# Reviewing a helical minibinder against a ribonuclease P protein

The site on this target, the ribonuclease P protein component from Candidatus Cloacimonadota, mixes lysines and arginines with exposed aromatic and aliphatic side chains. A binder has to cover the nonpolar patches while leaving the nearby charges paired or in water. All structures and changes in binding described here come from computation, not experiment.

Target sequence: MIRWITSHREYVEFSKCRRSVKSKHFKALLLPDAQAPAVGITISKKVANAVGRNLLKRRMKAWLRASAAFLPNQLKMNIIARTGAADLNWQQLSDELEGLVKCIKQQEL

Starting design, 80 residues: STIREEMSMTMDQIENLIAMMDQFRGDLQAVREDQGDQSEEGKRRREEKRQEIKEALRIFAEEKQELIDLYNRLRRLLNQ

Here is the predicted structure of the unmutated complex.
């Protein structure tokens, strides 16, 4: 299943991460990990108010859980929401996250 | 990579730190406003969480400053 990145200390590991994959509304920071798939979510105040951020986070987690078998091997990801992400409907969110993960997996090959 | 490419990467790293720091500041505020478990165990857990978040913010702030300094050095090199 998914290992959720929940400790603030583990998020610090992404501080100088240079490896990323971007879409219009998301950026995935990528680090090696022995316990993949591992996923963190970062949604700053600039993206939405507190209600919007909580909703976006729940929807991202739902998609990620449903897609766990599709997630990349031996990486941990911090998925950072960008401006506009909270305005996506479910289909738009799902399509964009799928595209993001496909792009990550193509770089592995 | 060129100086411009390195400046672009450095700015991306700064933006990532800003996003994580924004979220962590919100987390810190939520812990400070939490009126949950009032036992000594609950108080200790909240204090430990506050300190974890503050240490992460300190690390991010230091690394952000290092990256800003690097960005400025690269900009000066580009302008020579």
């Amino acid at each position: 299943m998914i290992r959720w990145i929940t400790s603030h200390r583990e998020y610090v590991e992404f501080s100088k991460c240079r490896r990323s994959v971007k879409s219009k509304h998301f950026k995935a920071l990528l680090l090696p990990d022995a316990q993949a798939p591992a996923v963190g979510i970062t949604i700053s105040k600039k993206v939405a108010n507190a209600v919007g951020r909580n909703l976006l986070k729940r929807r991202m987690k739902a998609w990620l859980r449903a897609s766990a078998a599709f997630l990349p091997n031996q990486l941990k990801m911090n998925i950072i929401a960008r401006t506009g992400a909270a305005d996506l409907n479910w289909q738009q969110l799902s399509d964009e996250l799928e595209g993001l993960v496909k792009c990550i997996k193509q770089q592995e090959l | 990579s060129t100086i411009r490419e390195e400046m672009s990467m450095t700015m991306d790293q700064i933006e990532n730190l800003i996003a994580m720091m924004d979220q962590f500041r919100g987390d810190l505020q939520a812990v400070r406003e939490d009126q949950g478990d009032q036992s000594e165990e609950g108080k200790r857990r909240r204090e430990e969480k506050r300190q974890e978040i503050k240490e992460a913010l300190r690390i991010f702030a230091e690394e952000k400053q290092e990256l800003i300094d690097l960005y400025n050095r690269l900009r000066r090199l580009l302008n020579q």

The binder's first helix runs from the target's Arg18, past Lys22 and Lys27 on the strands, to Ser44. Its second helix lies along the target helix bearing His8, Val12 and Ser15. Each mutant is compared with the working design, the best so far, and every substitution is in the binder.

## G26N and R32E

Gly26 only grazes the target's Lys45, and Arg32 has no lasting target contact. The pair is predicted to be tolerated, without gain. Asn26 rests against Lys45, Glu32 finds no partner, and the binder's Gln23 loses its hydrogen bond to the backbone of target Ile41. Neither substitution is kept.

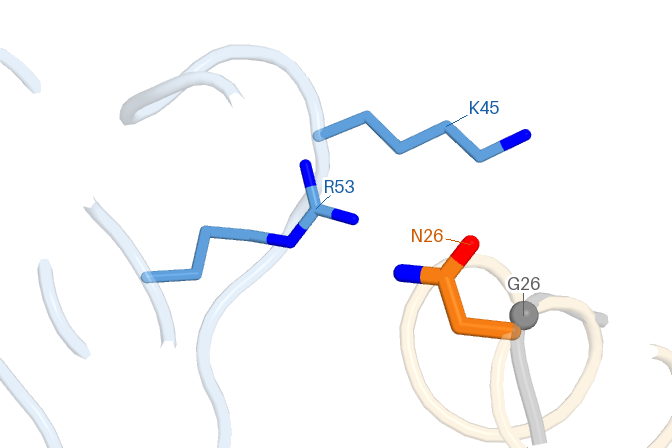
G26N near the target's Lys45 and Arg53, with the old side chain gray, the new one orange and target residues blue. Throughout, dashed lines are the polar contacts of just the one model drawn; the text counts only contacts that most of the models share.

## F24V

Phe24 lies against the target's His8 and Tyr11. The predicted effect of valine is neutral. It still reaches His8 but not Tyr11, which suggests the ring is dispensable. Phe24 stays.

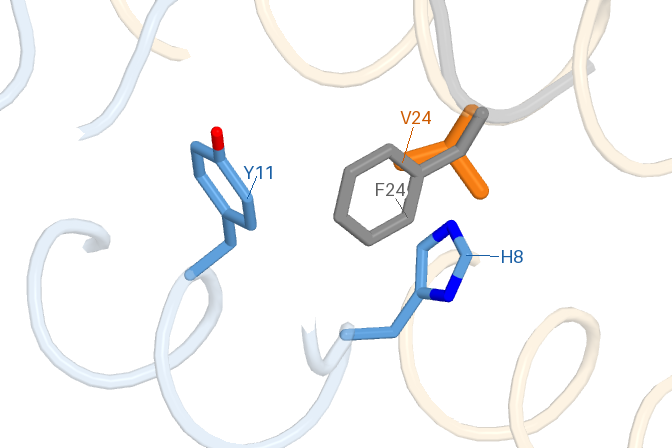
F24V beside the target's His8 and Tyr11.

## E6D and L17N

Glu6 forms a salt bridge with target Arg18, while Leu17 touches target Ser15. Together, the substitutions leave predicted binding about the same and are set aside. The shorter Asp6 hardly reaches Arg18, and the binder's Gln13 loses its hydrogen bond to that arginine. Asn17 keeps the Ser15 contact and bonds to its backbone, perhaps compensating.

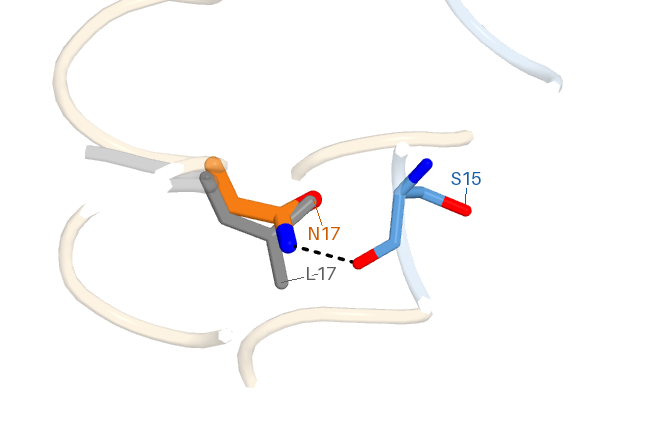
L17N with the target's Ser15.

## F60L

Phe60, on the second helix, covers the target's Val12 and Ser15. Leucine is predicted to be advantageous, and this mutant becomes the working design. Leu60 touches only Val12, and the binder's Gln23 loses its bond to target Ile41, so the contacts do not explain the gain. A smaller, more flexible hydrophobic side chain may let the helices settle together more comfortably.

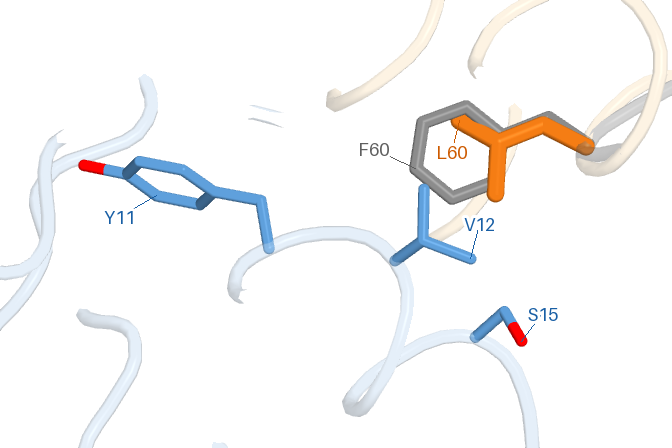
F60L among the target's Tyr11, Val12 and Ser15.

## M9I and L67F

Met9 leans on target Arg18, and Leu67 has no persistent target partner. This mutant is predicted to be tolerated but no better, and is not adopted. Ile9 holds the Arg18 contact and Phe67 reaches target Lys16, while the binder's Gln13 lets go of Arg18. The gain and loss may cancel.

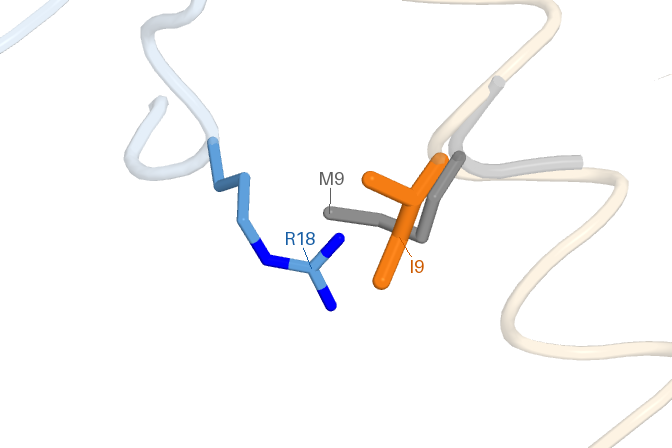
M9I next to the target's Arg18.

## A19V

Ala19 is just within reach of the target's Thr42, Ser44 and Ile80. Predicted binding hardly changes with valine. It meets Ile80, while the binder's Gln13 no longer lies against target Arg18. There seems to be room for the extra bulk but little reward, so alanine stays.

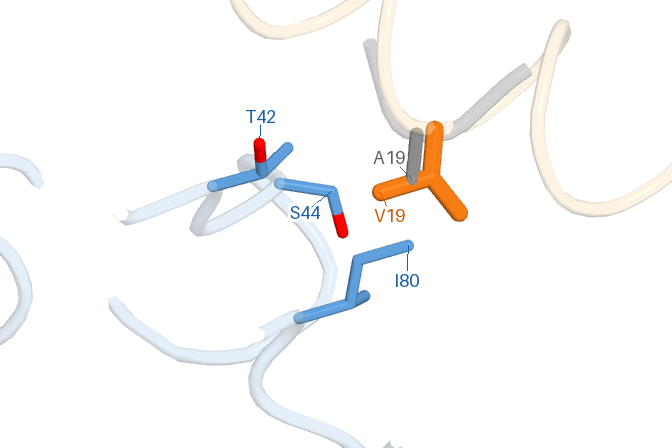
A19V facing the target's Thr42, Ser44 and Ile80.

## R25Q

Arg25, on the first helix, makes no sustained contact with the target. Glutamine is predicted to be severely damaging, and the mutant is dropped. No reliable complex emerges, and the interface contacts offer no explanation. The arginine might instead support the binder's own fold.

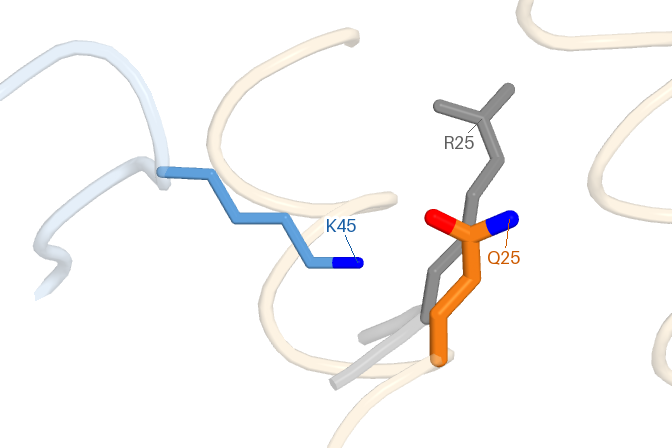
R25Q in the vicinity of the target's Lys45.

## I59T

In the working design, Ile59 only brushes target Val12. Threonine is predicted to be tolerated, with no advantage. It sits against Val12, suggesting that a smaller, partly polar branched side chain serves equally well. Ile59 is retained.

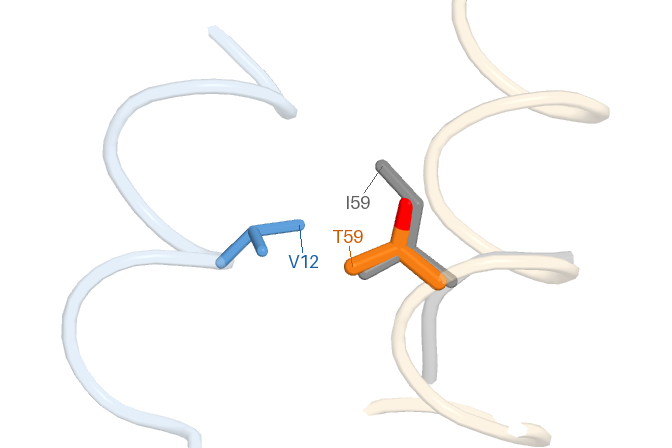
I59T alongside the target's Val12.

## L67F

Leu67, which has no regular target partner, now changes alone. The predicted effect is neutral, and leucine stays. Phe67 again meets target Lys16, and the binder's Lys49 bonds to target His8, while its Gln13 loses packing against target Arg18. Extra contact at this edge appears to add little.

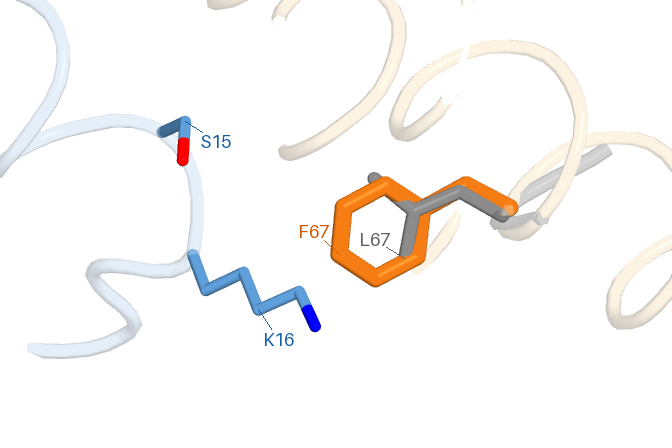
L67F near the target's Ser15 and Lys16.

## G26T and E63V

Gly26 has no stable target contact in the working design. Glu63 hydrogen-bonds to target Ser15 and lies along target Lys16. The predicted effect is positive, and both substitutions enter the working design.

Thr26 skims the target's Lys45 and Arg53. Val63 rests on Ser15 and Lys16, and the binder's Leu60 now reaches Ser15 too. Valine may suit the hydrocarbon part of the lysine while avoiding the cost of stripping water from a carboxylate. Replacing glycine could also steady the first helix. Neither substitution is tested alone, so the credit belongs to the pair.

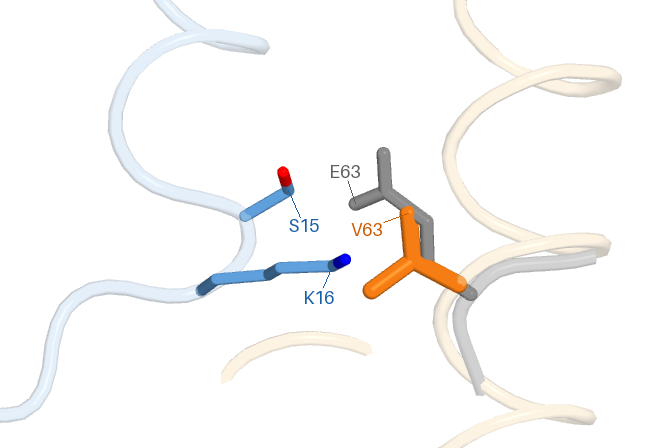
E63V against the target's Ser15 and Lys16.

## Q13N and E66W

Gln13 hydrogen-bonds to the backbone of target Lys16, and both bonds to and lies against target Arg18. Glu66 forms a salt bridge with Lys16. The predicted effect is strongly negative, with no dependable binding arrangement, and the pair is discarded. Asparagine may be too short to reach the backbone, or tryptophan too bulky beside Lys16. This mutant cannot separate the two.

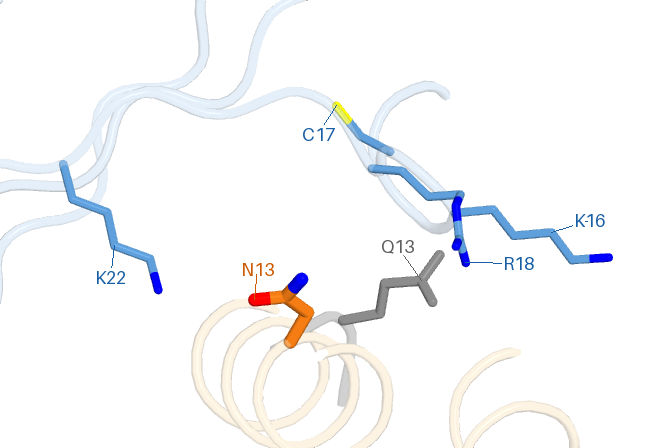
Q13N, overlaid on the working design's pose, with the target's Lys16, Cys17, Arg18 and Lys22.

## M9I and E66K

Met9 contacts target Arg18, and Glu66 pairs with target Lys16. The combination is predicted to be tolerated, though it earns no place in the working design. Ile9 stays on Arg18 as the binder's Gln13 releases it. Lys66 has no partner, while the binder's Asp12 gains a salt bridge to target Lys27. The Glu66 bridge thus looks expendable, so its loss alone is unlikely to explain the previous mutant.

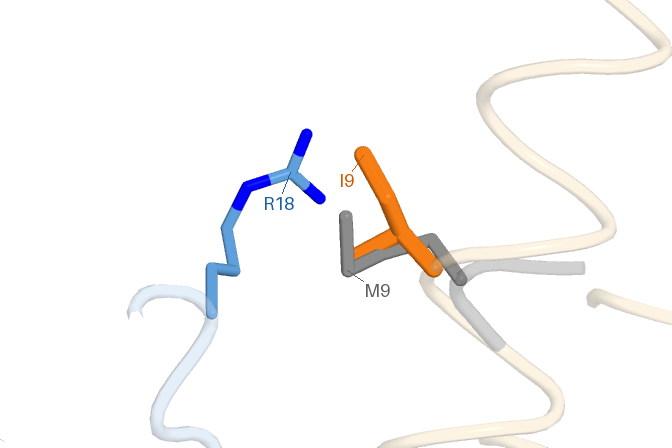
M9I and the target's Arg18.

## L17M and E52A

Leu17 touches target Ser15. Glu52 lies against target His8 and hydrogen-bonds to its backbone. This pair is predicted to be highly damaging and is not kept; the binder cannot be placed with confidence. Alanine cannot make the side-chain bond that probably holds the start of the target helix. Position 17 accepted asparagine earlier, which points toward E52A, although methionine is not cleared.

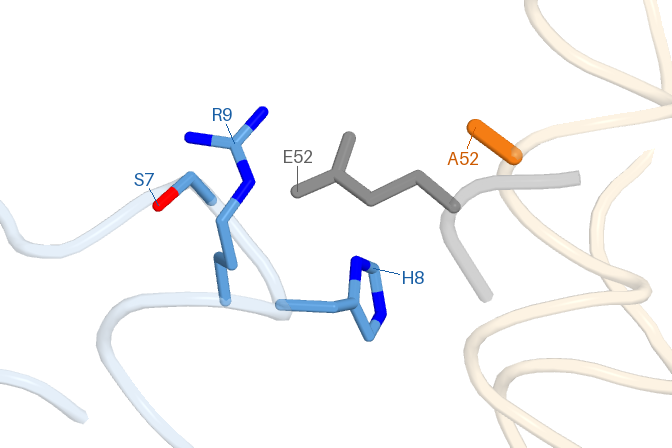
E52A, overlaid on the working design's pose, near the target's Ser7, His8 and Arg9.

## M9I

Met9, resting on target Arg18, is now replaced by itself. Predicted binding is essentially unchanged, and methionine stays. Ile9 keeps the contact, but the binder's Gln13 again loses hold of Arg18. The branched side chain apparently disturbs that interaction at little net cost.

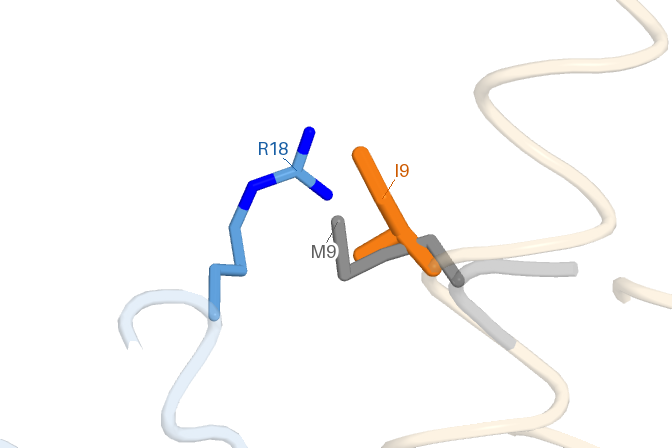
Ile9 replacing Met9 by the target's Arg18.

## Q23R

Gln23 hydrogen-bonds to the backbone of target Ile43. Arginine is predicted to be tolerated, without benefit, and is not carried forward. It bonds instead to the target's Tyr11 and Ile41 backbone, and lies against Tyr11 and Thr42. These contacts may be offset by the lost bond and by adding positive charge near a basic surface.

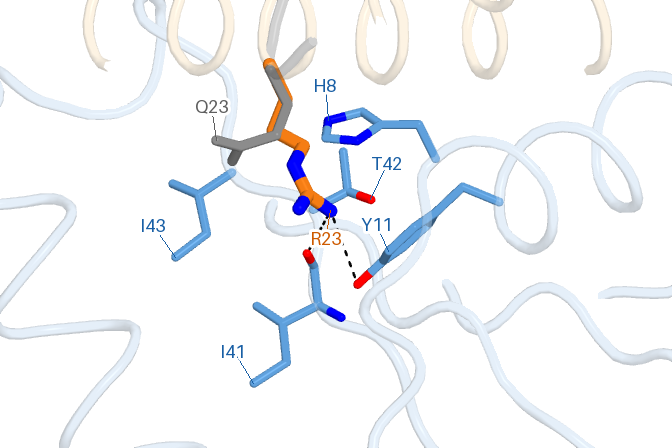
Q23R among the target's His8, Tyr11, Ile41, Thr42 and Ile43.

## M9I and A19V

Met9 sits on target Arg18, and Ala19 lightly touches the target's Thr42, Ser44 and Ile80. As for each alone, the predicted effect is neutral, so neither is kept. Ile9 retains Arg18, and Val19 makes only glancing contact. The binder's Gln23 gains target Thr42 while its Gln13 loses Arg18, apparently an even trade.

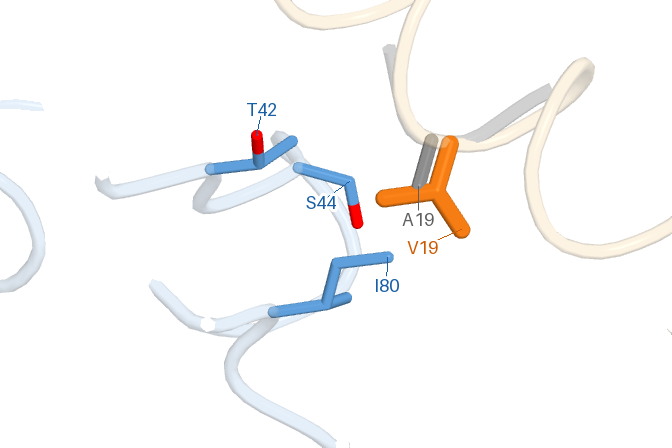
A19V with the target's Thr42, Ser44 and Ile80.

## E6D and I53N

Glu6 pairs with target Arg18, and Ile53 lies against target His8. The mutant is predicted to be very damaging, yields no trustworthy complex and is dropped. E6D was tolerated with L17N in an earlier background, making I53N the likelier cause. Asparagine would put a polar, helix-weakening residue where a nonpolar one shields the histidine ring.

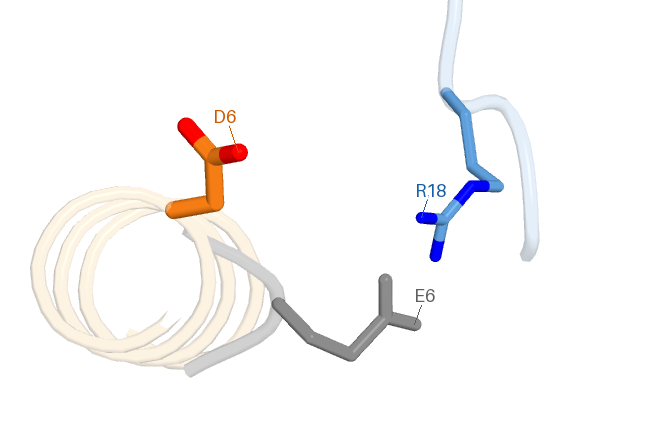
E6D, overlaid on the working design's pose, with the target's Arg18.

## What this target wants from a binder

The best design carries G26T, F60L and E63V. It is predicted to bind far better than the start, with a confidently modelled interface.

Final sequence: STIREEMSMTMDQIENLIAMMDQFRTDLQAVREDQGDQSEEGKRRREEKRQEIKEALRILAEVKQELIDLYNRLRRLLNQ

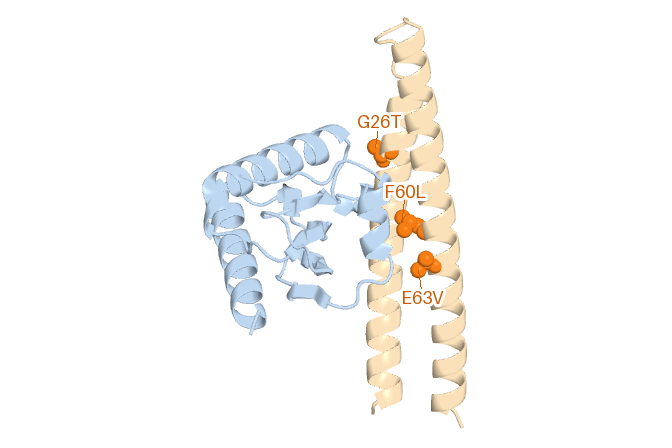
The final complex, with the target pale blue, the binder pale orange and side chains that differ from the start as orange spheres.

The predictions favor modest aliphatic side chains over the target's Val12, Ser15 and Lys16: leucine at binder position 60 and valine at 63, the latter tested only with Thr26. They also favor preserving the surroundings of target His8, especially the binder's backbone-bonding Glu52 and nonpolar Ile53, though the evidence for both comes from paired substitutions. The binder's Phe24, Asp27, Lys49 and Ala56 complete that cluster.

On the binder's first helix, Gln13 and Gln23 supply long polar side chains that reach the target backbone. Asp12 and Asn16 answer the target's Lys22 and Lys27, and Met20 covers its Tyr11 and Phe14, although these three binder positions remain untested.

Added bulk at binder positions 19 and 67 brings no predicted gain, and the salt bridges from 6 and 66 appear negotiable. The predictions argue against the pairs Q13N with E66W, L17M with E52A, and E6D with I53N. They also favor keeping the binder's Arg25, which shows that a residue can matter without any lasting contact with the target.